# Fitting a minibinder to the helical face of an FCD domain

A surface that mixes hydrocarbon with charge poses a chemical problem: a binder must cover the nonpolar side chains without depriving nearby polar groups of partners. The site considered here, on an FCD domain-containing protein from Saccharopolyspora, was such a surface, formed mostly by helices.

Target sequence: MTADDVLRSLRTQLRSTIPALIVRPDSIEVQALLVELTRATDHAAGLLTDSAPEALAALRRALDHAAAERPEECASELVAAHYHVSELLPD

Starting minibinder of 81 residues: SNLKVLKVVPYVHIYGEKAHVPFLVIILDLDTGEQQWALITFIIDEKDVDDDILEEVTEKAKKILRKEGIDAPFKDRVVRN

Predicted structure:
């Protein structure tokens, strides 16, 4: 599994989580998406520490906001994380 | 395609001397019921960020969406990090 594959998986998870979080912040769907995002973040943590520490920081702040039931702040950090991850991908 | 914009949410993200102002466009595909999103992002100097420039880029984002035939509901509150 390449670094690009890890980053694309993370970007895909972000693309699914962001709109659901904005529209249905209290849903079971969002809870499941946040669990999957946590797993994807942990899987990518080593790569992100080296290549995009700003993405890792934004992801961790977003998950802290989610745990604090602050979905708008969470979404803002996820959009930032998506930007940082996307900068590392060729397309 | 049969797309409806549900809302547009602005953010301000500071990266050193640059501020990114992404407008998150939440889209519903009326054929499938799936939600999607897109970004309209402006990049400005961090030192220039104030209410006037935020209003200016908001009007630019509205103009871009109107050119596509979209009169979208913009959220007034800006979430800052």
């Amino acid at each position: 599994m390449t670094a690009d594959d890890v980053l694309r998986s993370l970007r895909t998870q972000l693309r699914s989580t962001i709109p659901a979080l904005i529209v249905r912040p209290d849903s079971i769907e969002v809870q499941a998406l946040l669990v999957e995002l946590t797993r994807a973040t942990d899987h990518a943590a080593g790569l992100l520490t080296d290549s995009a520490p700003e993405a890792l920081a934004a992801l961790r702040r977003a998950l802290d906001h989610a745990a604090a039931e602050r979905p708008e702040e969470c979404a803002s950090e996820l959009v930032a994380a998506h930007y940082h991850v996307s900068e590392l991908l060729p397309d | 395609s049969n797309l409806k914009v549900l809302k547009v949410v602005p953010y301000v993200h500071i990266y050193g001397e640059k501020a990114h102002v992404p407008f998150l466009v939440i889209i519903l595909d009326l054929d499938t019921g799936e939600q999607q999103w897109a970004l309209i992002t402006f990049i400005i100097d961090e030192k220039d960020v104030d209410d006037d420039i935020l209003e200016e880029v908001t009007e630019k984002a509205k103009k871009i969406l109107r050119k596509e035939g979209i009169d979208a509901p913009f959220k007034d509150r800006v979430v800052r990090n």

The binder approached the site with three strands and a C-terminal loop. Each trial made a change to the parent, meaning the best design up to that point, and was judged against it. All structures and shifts in binding described here were computed, not measured.

## The first strand and the C-terminal loop

For the H13N variant, the predicted strength of binding fell sharply. In the parent, H13 on the binder's first strand hydrogen-bonded to the side chain and backbone of target S76 and lay against target V79 and A80. Asparagine only grazed these residues. Its amide can form hydrogen bonds, but apparently lacked the reach and surface of the histidine ring.

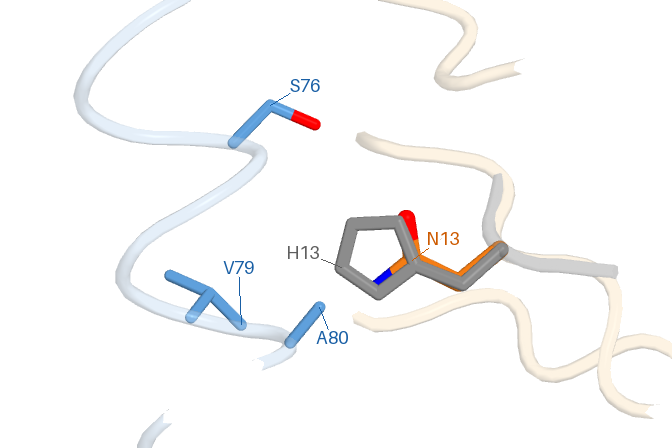
H13N beside target S76, V79 and A80, with the old side chain in gray, the new one in orange and target residues in blue. These views use one predicted model apiece and draw its polar contacts as dashes; the text counts only contacts that most of the models share.

The K75H variant was expected to bind about as well as the parent. In the binder's loop, the lysine's salt bridge to target E72 gave way to a hydrogen bond and packing with the same glutamate, while binder K7 lost touch with target I22. One polar interaction seemed able to stand in for another, and the change was not kept.

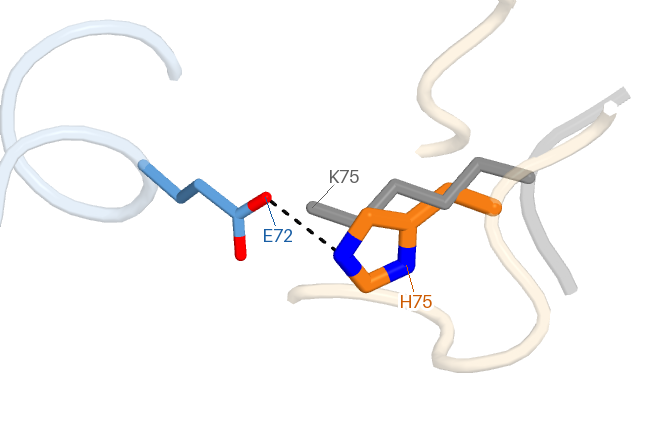
K75H with target E72.

## The nonpolar patch and the middle of the interface

With Q35L, predicted binding improved greatly. The glutamine on the binder's third strand had rested on target V23 and hydrogen-bonded to target R24. Leucine gave up that bond but covered target P19 as well as V23, while the salt bridge between binder R77 and target E72 disappeared. Burying more nonpolar surface probably outweighed the polar losses. This variant became the parent.

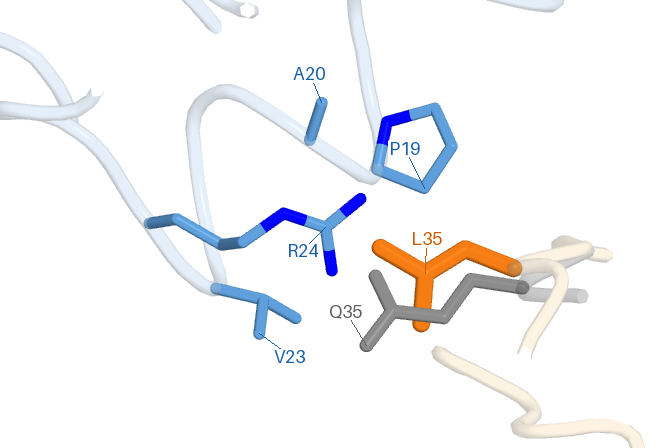
Q35L with target P19, A20, V23 and R24.

For the L6I variant, the computed strength of binding held about steady. Leucine and isoleucine alike only brushed target V23 from this first-strand position, so moving the branch point presumably mattered little. Binder K7 and I26 lost contact with target I22 at no evident cost, and the parent was retained.

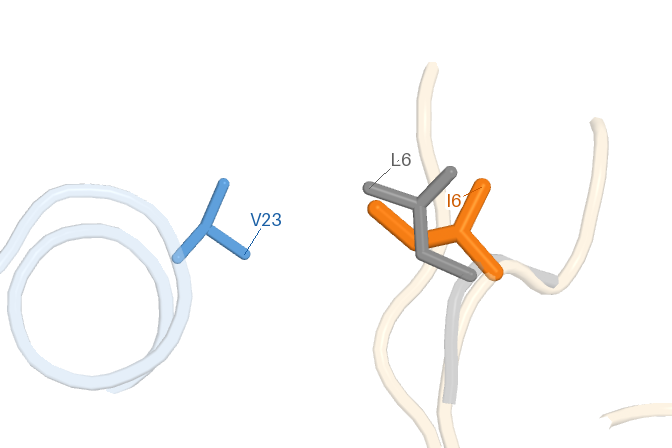
L6I with target V23.

The L24H variant was predicted to bind far less avidly than the parent. L24, on the binder's second strand, had packed against target I18, whereas histidine met target V79 instead. Binder Y11 also gained contact with that valine, but binder K7, L39 and K75 lost their packing on target I22, V79 and E72, respectively. A flat, polar ring probably fitted poorly among aliphatic side chains.

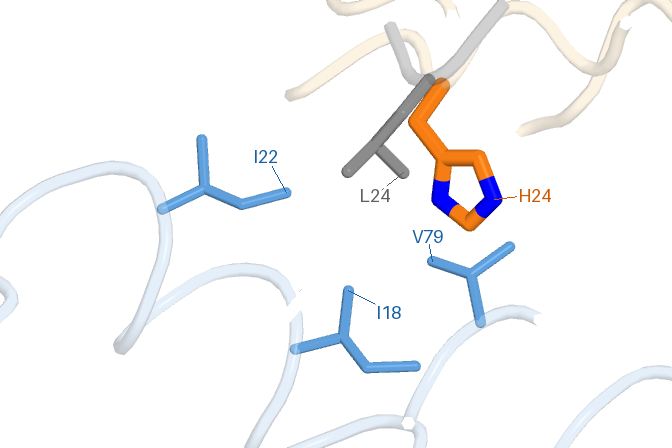
L24H with target I18, I22 and V79.

With H13S, modelled binding suffered badly. Serine made no lasting contact with the target, forfeiting the histidine's hydrogen bonds to target S76 and its packing on target V79 and A80. Binder Y11 also left target A75, and binder V79 left target E72. As with asparagine, polarity without sufficient reach seemed of little use.

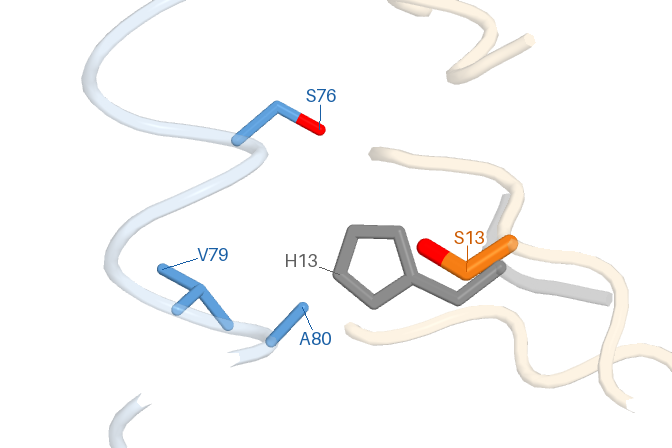
H13S with target S76, V79 and A80.

For the I26R variant, predicted binding weakened greatly. The isoleucine on the binder's second strand had lain against target P19 and I22. The variant could not be placed reliably on the target, so its contacts were unknown, but a long, charged side chain was plausibly a poor match for this nonpolar patch.

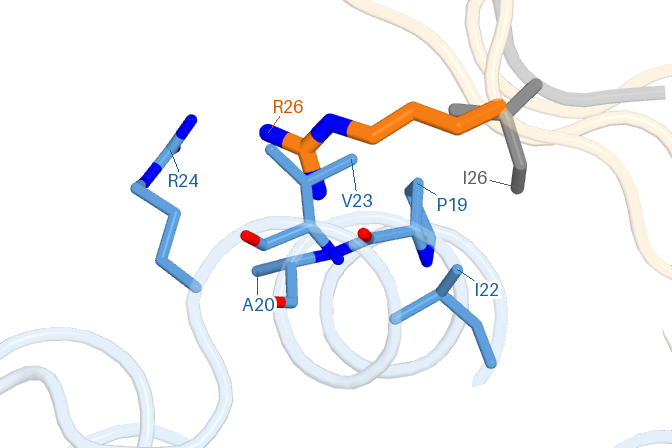
I26R, with the variant laid onto the parent's pose, beside target P19, A20, I22, V23 and R24.

The H13R variant was expected to bind much less tightly than the parent. Arginine preserved the hydrogen bonds to target S76 and the contact with target A80, and even added a salt bridge to target E77. However, it no longer packed against target V79 and brought its positive charge near target R61, while binder Y11 lost target A75. Repulsion and poorer packing may have outweighed the new ion pair.

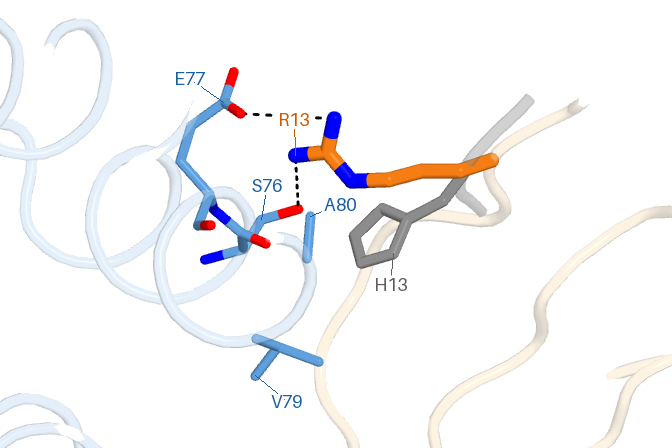
H13R with target S76, E77, V79 and A80.

In the case of L35V, computed binding declined. Valine, shorter by one carbon, only skimmed target P19, V23 and R24, where leucine had sat against P19 and V23. Binder Y11 meanwhile exchanged its contact with target A75 for a hydrogen bond to the backbone of target E72. Binder position 35 appeared to need length as well as nonpolar character, and leucine stayed.

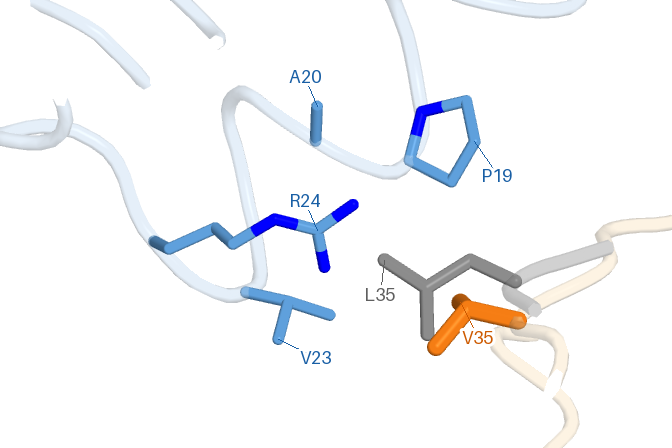
L35V with target P19, A20, V23 and R24.

For the I26Y variant, the predicted strength of binding dropped steeply. No dependable arrangement of the complex emerged to show what replaced the isoleucine's packing on target P19 and I22. Tyrosine, like arginine, is much larger than isoleucine and has a polar tip, so crowding or misplaced polarity could have explained both results.

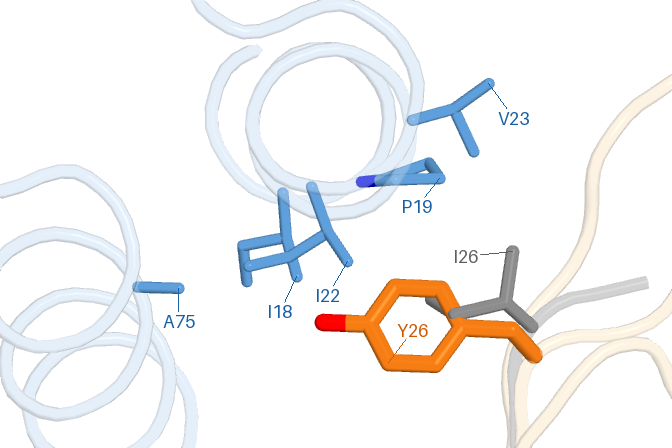
I26Y with target I18, P19, I22, V23 and A75.

The L24K variant was predicted to hold the target far more weakly than the parent. Leucine had contacted target I18, but the placement of the lysine variant was too uncertain for contacts to be assigned. Removing an ammonium group from water is costly, and together with L24H the result suggested that this position tolerated polarity poorly.

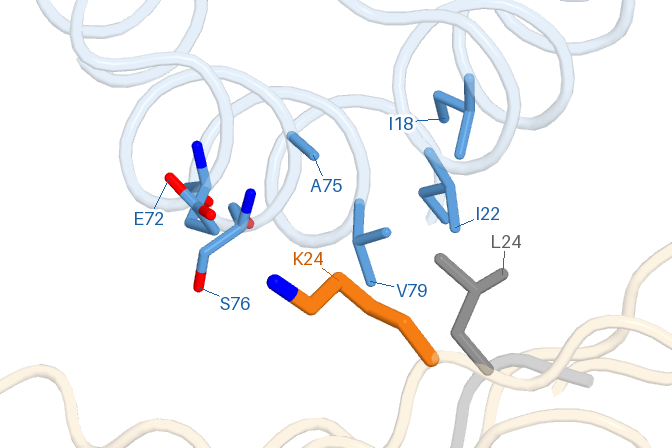
L24K with target I18, I22, E72, A75, S76 and V79.

## The charged and aromatic margins

With Q36D, predicted binding improved. The glutamine on the binder's third strand had made only glancing contact with target P19, whereas aspartate formed a salt bridge with target R15. The backbone of neighboring binder W37 gained a hydrogen bond to that arginine, and binder Y11 gained one to the backbone of target E72. The complementary charge probably secured this margin, and D36 joined L35 in the parent.

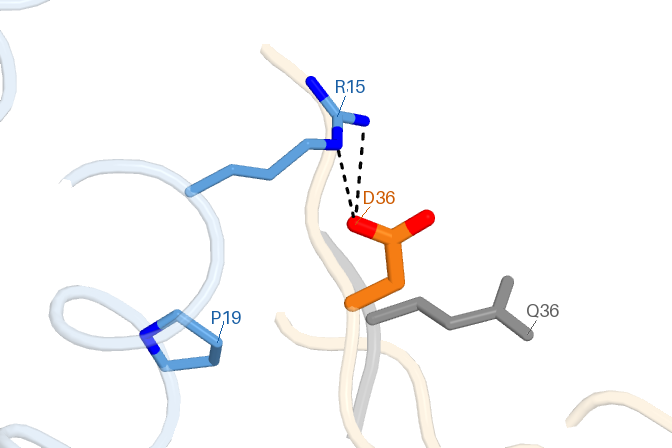
Q36D with target R15 and P19.

For the V79Y variant, altered in the binder's loop, modelled affinity stayed about the same. Valine had touched target E72 and E73, but tyrosine found no stable partner. Binder V78 took up contact with target E72, and binder N81 lost its hydrogen bond to target S76. The loop seemed able to redistribute its contacts, and the change was not carried forward.

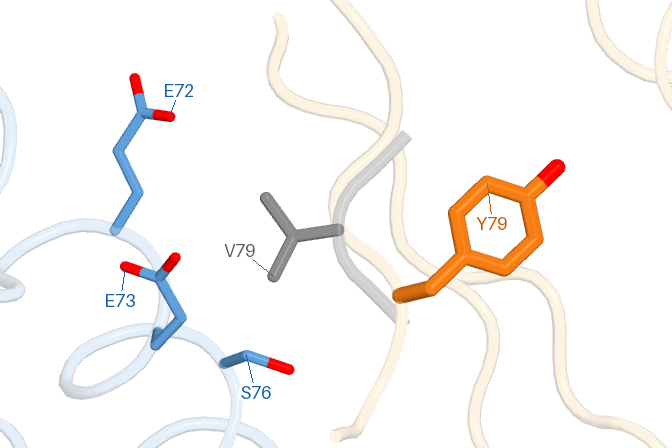
Binder V79Y with target E72, E73 and S76.

The Y15S variant was expected to bind far less avidly than the parent. The tyrosine on the binder's first strand had lain against target Y83 and H84, which serine scarcely reached. Binder H13 also lost its hydrogen bonds to target S76 and its packing on target V79. Binder R80 gained packing and a salt bridge with target E77, but approached the like charge of target R61. The aromatic ring may have both covered the target and held H13 in place.

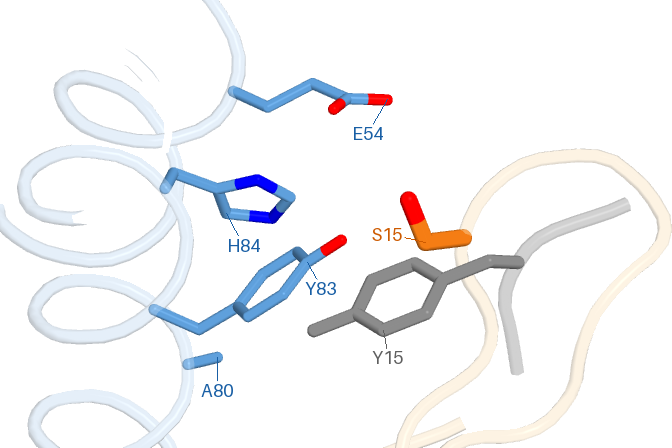
Y15S with target E54, A80, Y83 and H84.

In the case of H20L, predicted binding suffered. Both histidine and leucine packed against target Y83 from the binder's second strand. Elsewhere, binder V9 and L24 replaced K7 against target I22, and binder Y11 lost its hydrogen bond to the backbone of target E72. A flat ring may have suited target Y83 better, although the contacts did not clearly explain the loss.

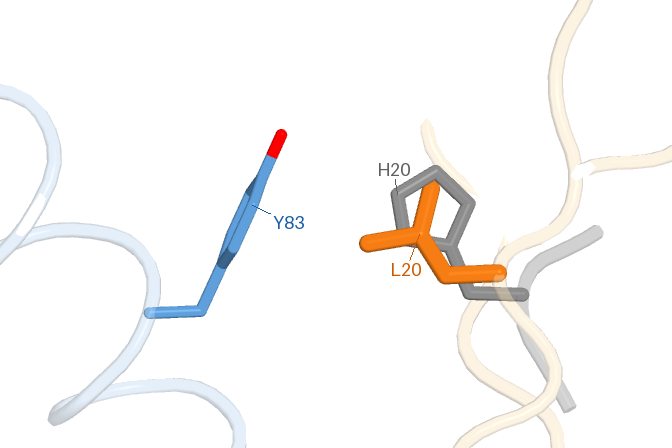
H20L with target Y83.

## The face of the sheet and the binder's helix

For the Y11M variant, the computed strength of binding grew. Tyrosine on the binder's first strand had contacted target A75 and S76 and hydrogen-bonded to the backbone of target E72. Methionine gave up that bond and settled against target S76 and V79, while binder V79 regained contact with target S76. A flexible, nonpolar chain perhaps followed the helix surface better than a rigid ring. M11 was carried forward with L35 and D36.

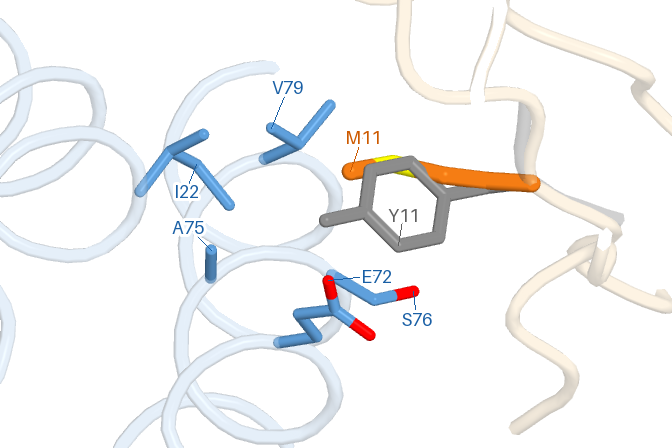
Y11M with target I22, E72, A75, S76 and V79.

The I26V variant was predicted to bind about as well as the parent. Valine kept the contact with target I22 but not with target P19, and binder L24 lost its packing on target V79. Unlike arginine or tyrosine, it preserved a compact, branched hydrocarbon, which probably explained the tolerance. The parent kept isoleucine.

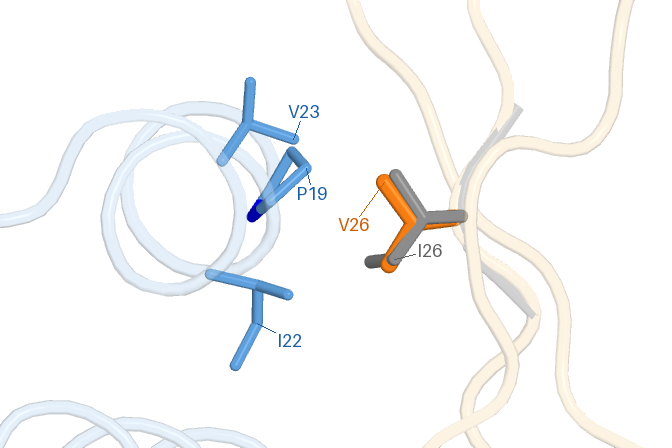
I26V with target P19, I22 and V23.

With L24Q, modelled binding deteriorated severely. In this parent, leucine lay against target I18 and V79, whereas glutamine hardly met target I18, I22 or V79. Target E72 also lost its salt bridge to binder K75 and its packing with binder K75 and V79. Since even a neutral amide of similar size fared badly, the position seemed to require hydrocarbon.

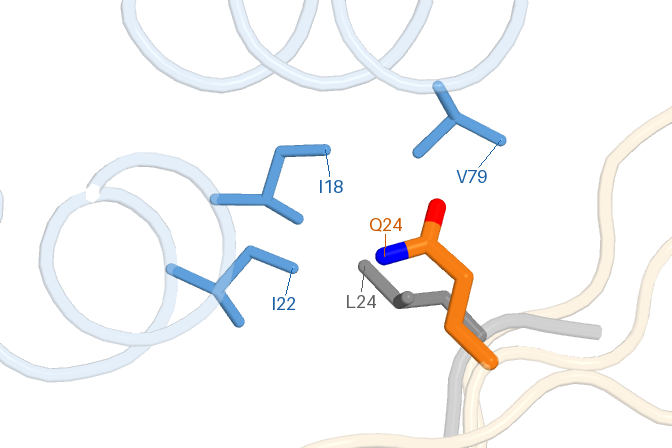
L24Q with target I18, I22 and V79.

For the V57L variant, predicted affinity was essentially unchanged. This position lay in the binder's helix, where neither valine nor leucine made sustained contact with the target. A conservative change away from the interface presumably had little means of affecting it, and the parent was retained.

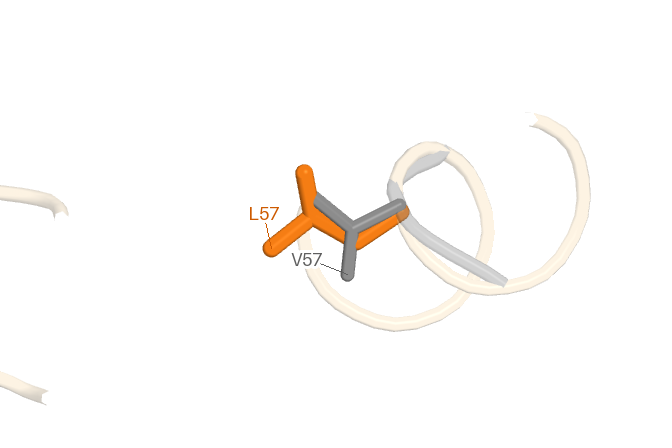
V57L, with no target residue near enough to be drawn.

## The assembled interface

The best design overall was Y11M/Q35L/Q36D, which was predicted to bind far better than the starting design, through a confidently modelled interface.

Final sequence: SNLKVLKVVPMVHIYGEKAHVPFLVIILDLDTGELDWALITFIIDEKDVDDDILEEVTEKAKKILRKEGIDAPFKDRVVRN

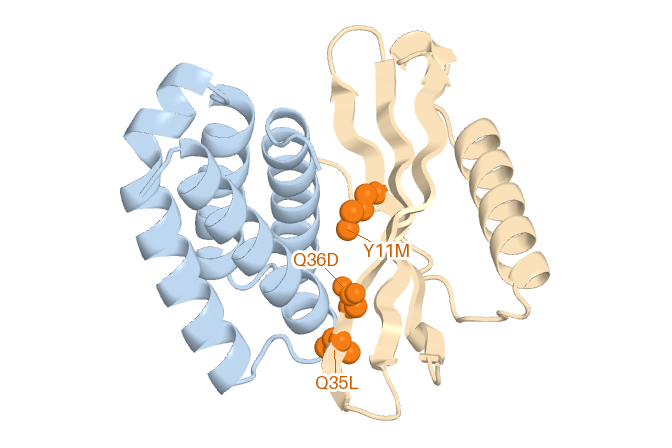
The whole final complex, with the target in pale blue, the binder in pale orange and the side chains that differ from the start as orange spheres.

## What the target asks of a binder

The predictions favored aliphatic side chains over the patch formed by target I18, P19, I22 and V23: leucine at binder position 24, isoleucine or valine at 26, and the reach of leucine at 35. Beside this patch they favored aspartate at binder position 36, paired with target R15. Binder W37 contacted target R15, I18, P19 and H82, but was never varied, so its contribution remained untested.

Along the target helix running through S76 to H84, the preferred binder residues were methionine at 11, histidine at 13 to combine hydrogen bonding with packing, and the rings of Y15 and H20 against target Y83. Binder loop positions 75 and 79, like positions 6 and 57, tolerated the changes tried without predicted benefit.

The changes to avoid in the binder, according to the predictions, were polar or charged residues at 24, large polar-tipped residues at 26, a shorter side chain at 35, and loss of the rings at 13, 15 or 20. An added salt bridge was favored where it replaced a nearly idle side chain, but not where it came with lost packing and a like charge nearby.